# Mutating a minibinder against a hydrogenase maturation protease

The target was a hydrogenase maturation protease from Chloroflexota.

Target sequence: MCETLIIGIGNPIRGDDALGWASVEALNAHDLPPYTRTLCVQQLTMDLVEEVAAAQRVFFIDARAAEPPGALHVEHITPDTCLETHLTHFFDPRTLLAAVQALYGHHPPATLFSINTTAFAYGAPISPPVQRALPELLCRVRHALRSKTPQEAQSGH

Starting binder sequence: MSPAHRPRVEAVERVVERIIRAGRANPGFEKTAFQLMDIAFSQFPDDPVIVRVLESALRKVREIAA

Structure prediction before any mutation:
Amino acid sequence: MCETLIIGIGNPIRGDDALGWASVEALNAHDLPPYTRTLCVQQLTMDLVEEVAAAQRVFFIDARAAEPPGALHVEHITPDTCLETHLTHFFDPRTLLAAVQALYGHHPPATLFSINTTAFAYGAPISPPVQRALPELLCRVRHALRSKTPQEAQSGH
Amino acid sequence: MSPAHRPRVEAVERVVERIIRAGRANPGFEKTAFQLMDIAFSQFPDDPVIVRVLESALRKVREIAA
């Protein structure tokens, strides 16, 4: 049923951590291809495993706590080989895919769209470097949406 | 519980049932099952309905591992 699942991640009241939610809002302001679902979450949790497993592909959109601010990344990602959350209990997109793989024996192809930032202050707007990068991030997401899903590609369409 | 909370509880229930089923079906899945349970407990510490679901599932994973 779901061809593409788009997940915006982050805390929308913490400066550039709003990037994922702001991106999803911007995408929803225009017509999305059929069978595209969006959701926004503050963090990834295990209740998402089934929905991710059922999608033909997944796009994650998140801020990346790194330098330089404004650097855009488009990464095809695969499951993390280790499910240990160690001292931090991080559950990031690669760990979520690992849970999907462990429980379903497969995972959808997944792409992580992110922009580097160091600006996470409560109540702050999205910072100028991230604002400047946001149109290109959205362009890359929309371009990826126009590509055929793995099922369509395998069937020769 | 609210309408938004019930679907989340049900999704967690299905995930833990799948963990248990995989543990019963696959020798050597025990470590993975415990890792997945540890992750789930860390994500829902303030939700008593989900905590009860996770506690029940953990007992079953322990029985499989025994």
């Amino acid at each position: 049923m779901c061809e593409t699942l788009i997940i915006g991640i982050g805390n929308p009241i913490r400066g550039d951590d709003a990037l994922g939610w702001a991106s999803v809002e911007a995408l929803n302001a225009h017509d999305l291809p059929p069978y595209t679902r969006t959701l926004c979450v503050q963090q990834l949790t295990m209740d998402l495993v089934e929905e991710v497993a059922a999608a033909q592909r997944v796009f994650f959109i998140d801020a990346r706590a790194a330098e330089p601010p404004g650097a855009l990344h488009v990464e095809h990602i695969t499951p993390d080989t280790c499910l240990e959350t160690h001292l931090t209990h991080f559950f990031d997109p690669r760990t979520l895919l690992a849970a999907v793989q462990a429980l379903y024996g497969h995972h959808p192809p997944a792409t992580l769209f992110s922009i580097n930032t160091t600006a996470f202050a409560y109540g702050a707007p999205i910072s100028p470097p991230v604002q400047r990068a946001l149109p290109e991030l959205l362009c890359r997401v929309r371009h990826a949406l126009r590509s055929k899903t793995p099922q369509e590609a395998q069937s020769g369409h | 519980m609210s309408p938004a909370h019930r679907p989340r509880v049900e999704a967690v229930e299905r995930v833990v049932e799948r963990i248990i089923r995989a543990g019963r079906a696959n020798p050597g899945f025990e470590k993975t099952a415990f890792q997945l349970m540890d992750i789930a407990f860390s994500q829902f510490p303030d939700d008593p309905v989900i905590v009860r679901v996770l506690e029940s599932a953990l007992r079953k994973v322990r029985e499989i591992a025994a």

Nothing was measured experimentally; all structures and binding effects are computational predictions.

## The surface around target Met46

The first mutant was D38E + A40M, in the binder's second helix, where Asp38 had grazed target Thr85 and Ala40 had just reached target Met46. Predicted affinity increased relative to the starting design. Glu38 only brushed target Leu87, but Met40 packed against target Met46. The longer nonpolar side chain plausibly filled space that alanine left empty, although neither mutation was tested alone. This mutant became the parent sequence.

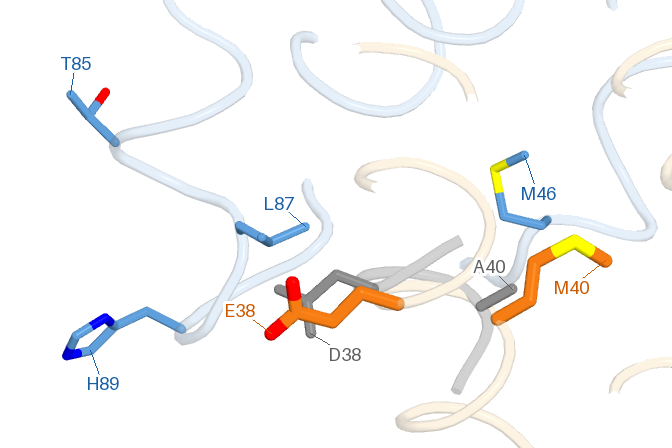
D38E + A40M near target Met46, Thr85 and Leu87, with old side chains gray, new ones orange and target residues blue. These views use one predicted model apiece and draw its polar contacts as dashes; a bond that most other predictions lack is treated as absent in the text.

V15R + R18W altered the first helix. Val15 had rested on target Met46 and Val49, while Arg18 had lain against target Leu103 and Tyr104 and hydrogen-bonded to the Leu103 backbone. The computed verdict was a heavy loss. No reliable complex emerged, though a charge on a nonpolar patch and a rigid ring replacing a flexible arm were both plausible liabilities.

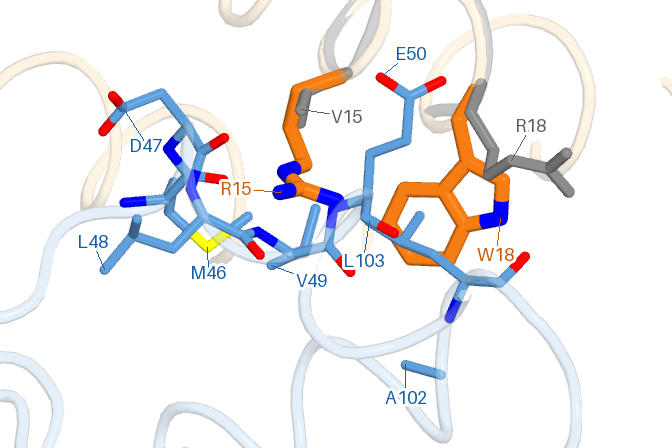
V15R + R18W laid onto the parent pose, near target Met46, Val49 and Leu103.

V15T + M40Q replaced two binder residues that packed on target Met46. The mutant was predicted to be detrimental to binding. Thr15 retained only target Val49, Gln40 still met Met46, and binder Gln35 lost its hydrogen bond to target Glu84. Burying polar groups against this greasy patch probably cost more than it returned.

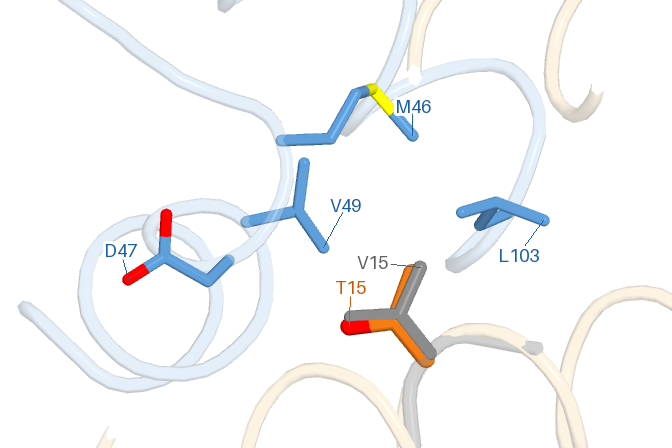
V15T beside target Met46 and Val49.

V12Y + Q43L changed both helices. Val12 had skimmed target Asp47; Gln43 had packed on target Thr45 and hydrogen-bonded to the backbone of target Met46. In modelled binding, this was a long step backward from the parent sequence. Tyr12 reached Met46 and Asp47, and Leu43 kept Thr45, but leucine's side chain could not make the hydrogen bond. Either that loss or tyrosine's bulk could have been responsible.

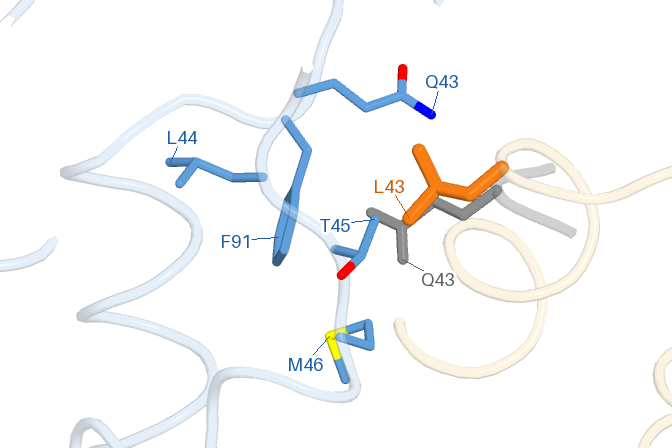
Q43L beside target Thr45 and Met46.

## Target Leu103, Thr45 and their neighbors

R18L + F44V removed the binder arginine lying on target Leu103 and Tyr104, and the loop phenylalanine lying on target Thr45 and Asp47. Predicted affinity fell sharply relative to the parent sequence. Leu18 held only Tyr104, and Val44 made no lasting contact. Both replacements were probably too short to do the original jobs.

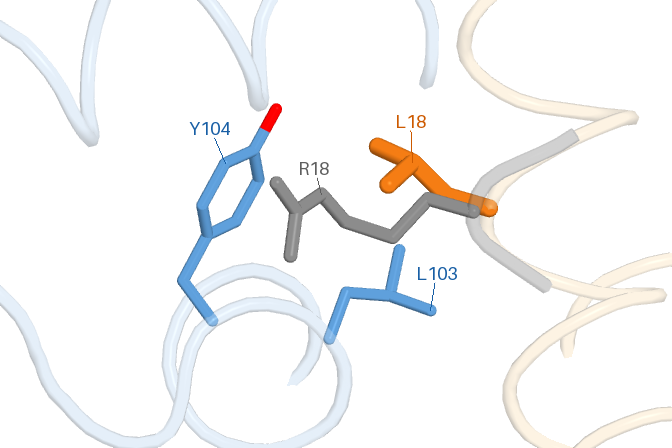
R18L beside target Leu103 and Tyr104.

M1Y + V12Y changed the binder's terminal Met1, which had no stable target contact, and Val12, at the edge of target Asp47. The predicted verdict was a large loss. Tyr1 stayed free, while Tyr12 packed on target Met46 and Asp47. Binder Arg8 lost its salt bridge to Asp47, and the bond from binder Gln35 to target Glu84 also disappeared. Two poor mutants sharing Tyr12 suggested that the ring crowded this site.

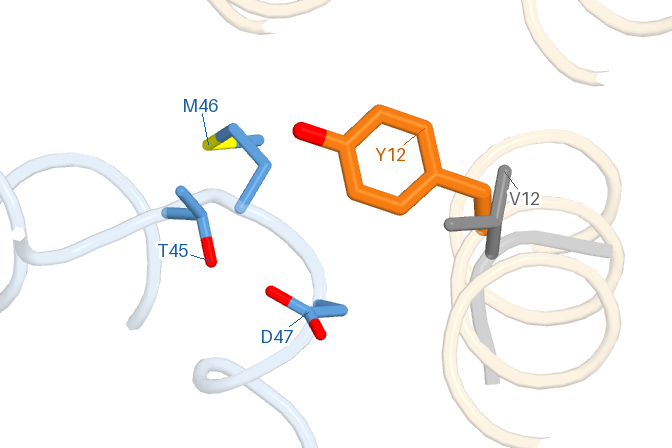
V12Y beside target Met46 and Asp47.

R18Y + Q35F put aromatic rings in place of binder Arg18, on target Leu103 and Tyr104, and Gln35, hydrogen-bonded to target Glu84. The pair was computed to be highly detrimental. Its placement was too uncertain for contacts to explain the result, although phenylalanine could not have replaced glutamine's hydrogen bond.

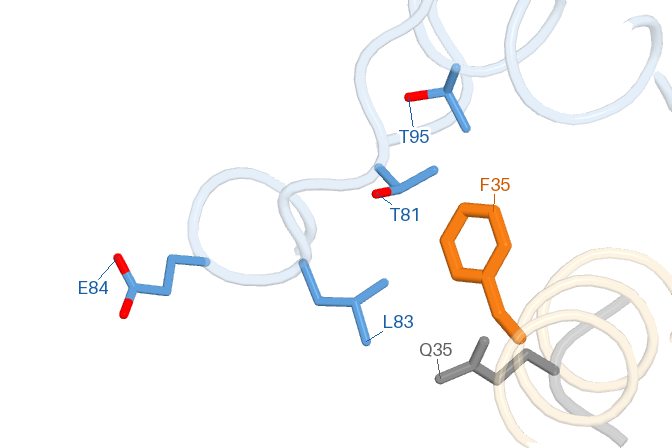
Q35F near target Leu83 and Glu84.

## Target Glu50, Asp47 and the adjoining surface

R14N + R18M replaced binder Arg14, which formed a salt bridge with target Glu50, and Arg18, one turn along beside target Leu103. For predicted binding, this was a major step backward. The complex could not be modelled with confidence. Losing two positive charges near an acidic surface was a possible cause.

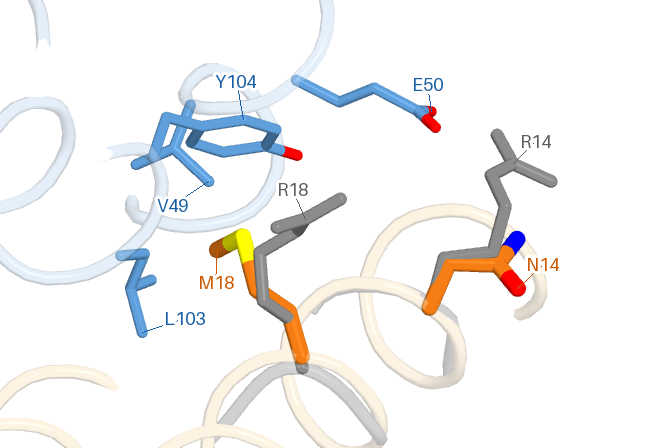
R14N + R18M laid onto the parent pose, near target Glu50, Leu103 and Tyr104.

R14H + R18D changed the same arginines, the partners of target Glu50 and Leu103. Computed affinity dropped far below that of the parent sequence. The binder shifted: His14 had no consistent partner, Asp18 lay on target Met46, and the second helix lost contacts with target Glu84 and Leu103. A mostly neutral histidine and a negative aspartate probably could not hold the original alignment.

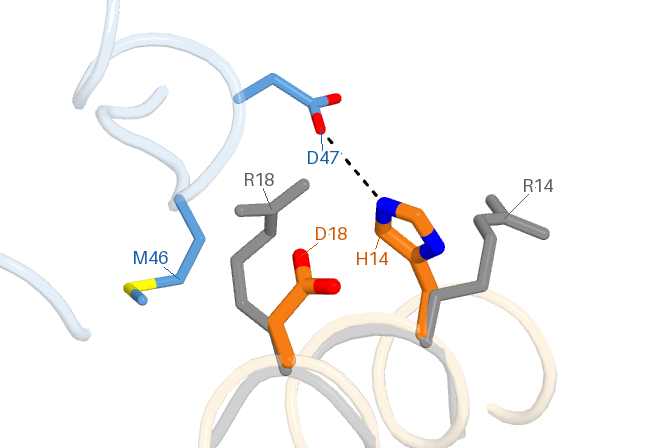
R14H + R18D near target Met46 and Asp47, with the old binder laid onto the new pose.

Q43F + F44L altered the end of the second helix and the following loop. Gln43 had bonded to the backbone of target Met46, and Phe44 had covered target Thr45 and Asp47. The modelled verdict was a severe loss. No dependable pose was found; as with Leu43, the missing hydrogen-bonding group was a suspect.

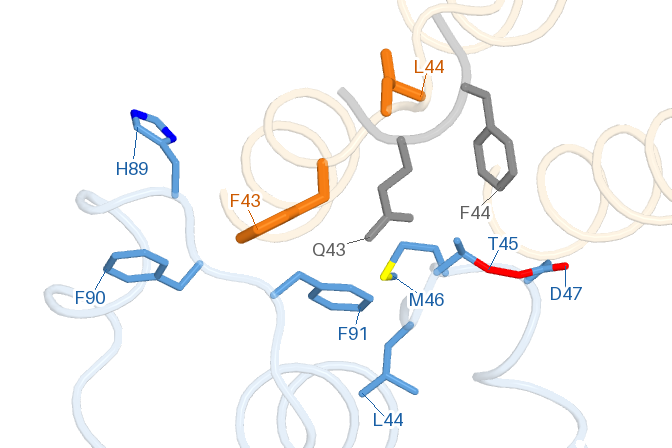
Q43F + F44L near target Thr45, Met46 and Asp47.

R8H + A11Y changed the start of the first helix. Arg8 had made a salt bridge with target Asp47 and a hydrogen bond to target Thr45, while Ala11 had grazed Asp47. The mutant was predicted to be strongly detrimental. The binder moved, His8 lost steady contact, and Tyr11 still only skimmed Asp47. The added bulk apparently offered nothing to replace the charge pair.

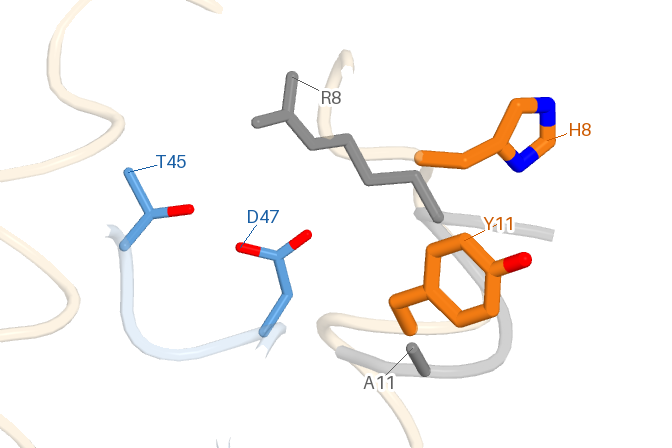
R8H + A11Y beside target Thr45 and Asp47.

R8N + R18V shortened the binder arginines engaging target Asp47 and Leu103. Expected binding took a large step backward from the parent sequence. No trustworthy arrangement emerged, perhaps because two well-separated anchors were removed together.

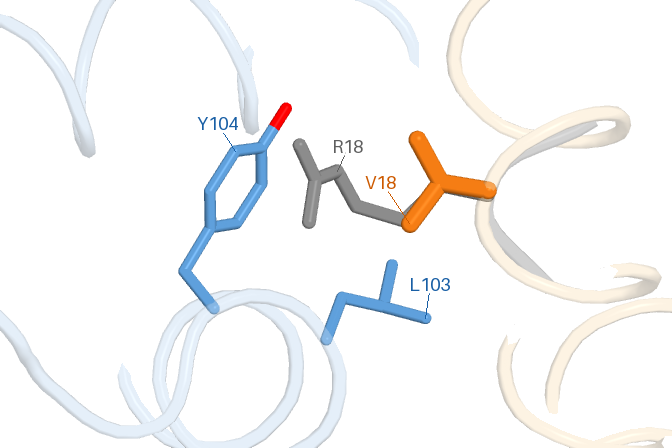
R18V laid onto the parent pose, beside target Leu103 and Tyr104.

## The two helices across target Met46 and Leu103

V12I + A22K modified the first helix, where Val12 had lightly touched target Asp47 and Ala22 had lacked a regular partner. Predicted affinity increased relative to the parent sequence. Ile12 packed on target Met46 and Asp47, and Lys22 reached target Leu103, although binder Val15 loosened from Met46. One extra carbon may have fitted where tyrosine's ring was excessive, while lysine's long stem offered nonpolar surface. Their separate contributions were unresolved. This mutant became the parent sequence, retaining D38E + A40M.

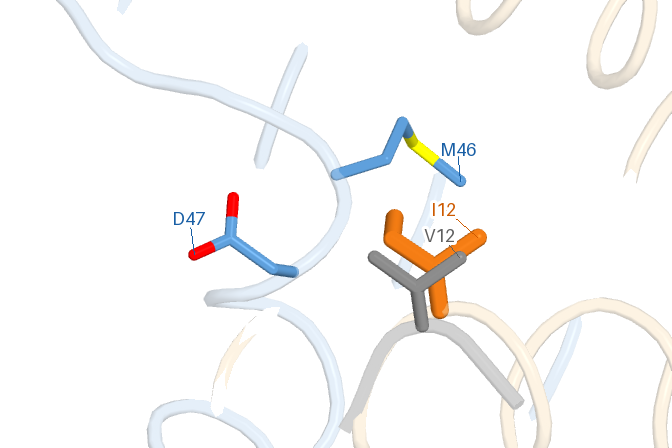
V12I beside target Met46 and Asp47.

R18K + I39E replaced binder Arg18, packed on target Leu103 and Tyr104, and Ile39, packed on target Met46 and Phe91. The computed verdict was a loss. Lys18 preserved both contacts, but Glu39 kept only Phe91, and binder Gln35 and Leu36 let go of target Leu83. A carboxylate among nonpolar groups seemed the likelier culprit, without clearing the lysine.

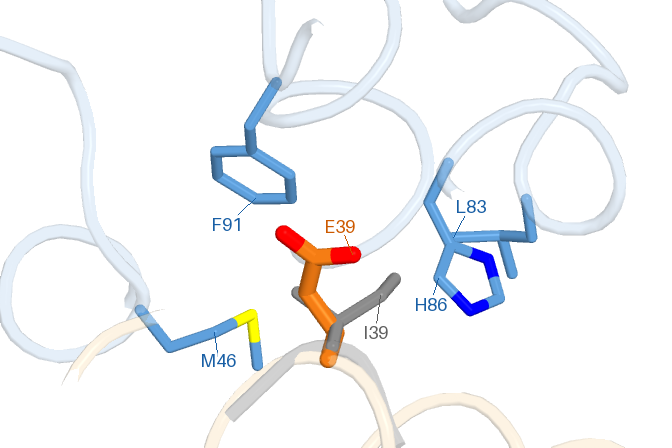
I39E near target Met46, Leu83 and Phe91.

V15I + S42R changed two lightly engaged binder residues: Val15 beside target Met46, Val49 and Leu103, and Ser42 beside target Thr88. The pair was predicted to be inconsequential. Ile15 packed on Met46, and Arg42 merely brushed target Leu87. The contacts did not explain why closer packing brought no gain, and the parent sequence was kept.

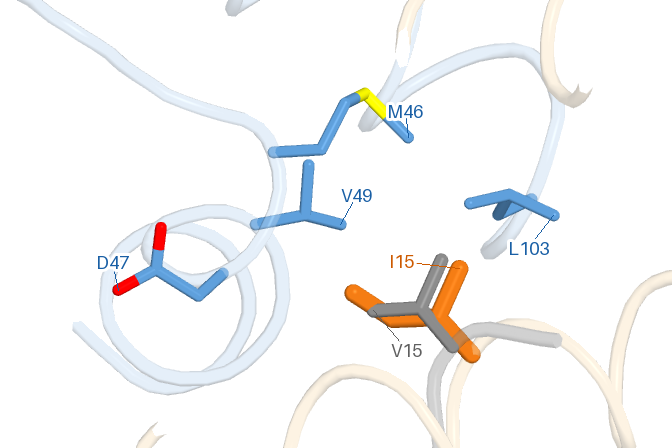
V15I near target Met46, Val49 and Leu103.

R18F + L36I replaced binder Arg18, on target Leu103 and Tyr104, and Leu36, nestled among target Met46, Leu83, Ala99 and Leu103. In predicted binding, it fell far behind the parent sequence. There was no credible pose to inspect. Isoleucine's branch near the backbone may have fitted poorly, but rings at position 18 had already accompanied large losses.

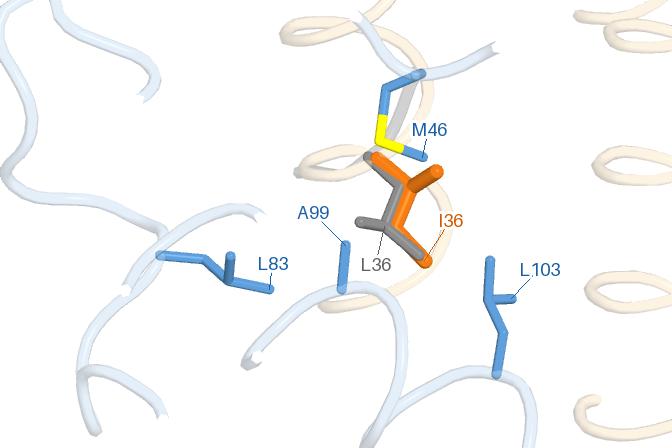
L36I laid onto the parent pose, among target Met46, Leu83, Ala99 and Leu103.

## The rim of the interface

R14N + Q43F removed the binder's salt bridge to target Glu50 and its hydrogen bond to the backbone of target Met46. Modelled affinity decreased steeply relative to the parent sequence. The docking was unresolved, as in the earlier mutants carrying either mutation, suggesting that at least one of these polar links mattered.

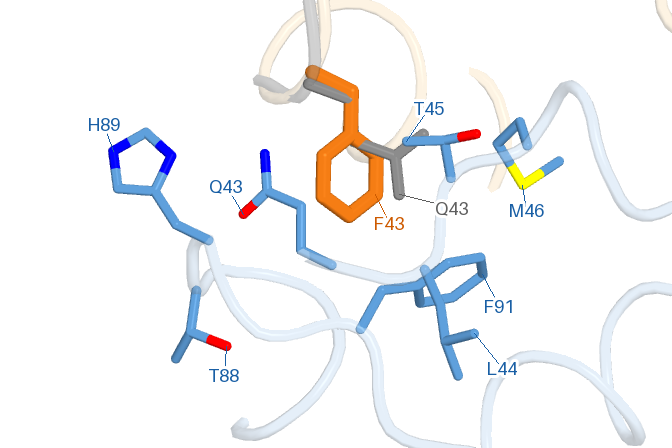
Q43F near target Thr45, Met46 and Phe91.

R18F + K31R changed binder Arg18, against target Leu103 and Tyr104, and Lys31, salt-bridged to target Glu84. The predicted verdict was a large loss. Again no binding geometry was reliable. Since Arg31 conserved the charge, Phe18 was the more probable cause.

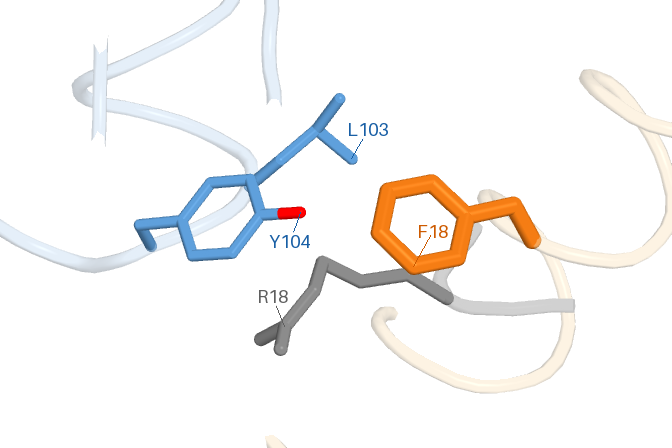
R18F beside target Leu103 and Tyr104.

R8Y + I39Y replaced the binder arginine paired with target Asp47 and the isoleucine on target Met46 and Phe91. The mutant was computed to be very detrimental. Tyr8 touched Asp47 without a salt bridge. Tyr39 left Met46, packed on target Leu83, His86, Phe91 and Thr95, and hydrogen-bonded to the Leu83 and His86 backbones. Meanwhile, binder Ile12 lost Met46 and binder Leu36 lost Leu83. The new contacts apparently could not repay the lost charge pair and disturbed packing.

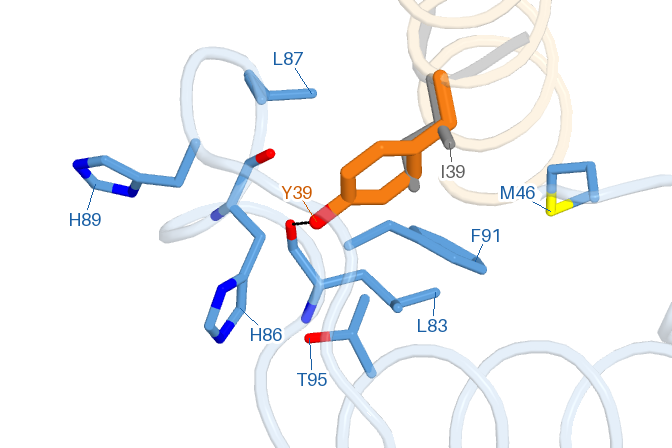
I39Y near target Met46, Leu83, His86, Phe91 and Thr95.

## What the target favors in a binder

The best design carried V12I + A22K + D38E + A40M. It was predicted to bind better than the starting design, with a confidently modelled interface.

Final binder sequence: MSPAHRPRVEAIERVVERIIRKGRANPGFEKTAFQLMEIMFSQFPDDPVIVRVLESALRKVREIAA

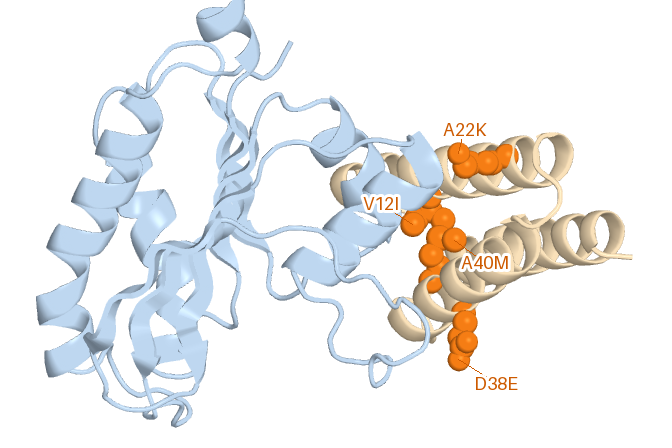
The final complex, with the target pale blue, the binder pale orange and side chains that differ from the start as orange spheres.

The predictions favored a closely fitted nonpolar center. Binder Ile12, Leu36, Ile39 and Met40 surrounded target Met46, while binder Leu36, Ile19 and the stem of Lys22 covered target Leu103. Binder position 15 appeared to accept valine or isoleucine, and Phe44 supplied a ring against target Thr45.

Around that center, they favored long polar side chains: binder Arg8 for target Asp47, Arg14 for target Glu50, Lys31 for target Glu84, and Gln43 for the backbone of target Met46. Binder Arg18 lay along target Leu103 and Tyr104, and every mutant replacing it was predicted to bind worse, with the lysine mutant suffering least.

Because mutations came in pairs, these assignments remained inferences. Overall, the predictions favored modest extensions into nearby nonpolar space. They argued against polar or charged groups at binder positions 15, 39 and 40, aromatic rings at 12 and 18, and giving up a salt bridge or backbone hydrogen bond for extra bulk.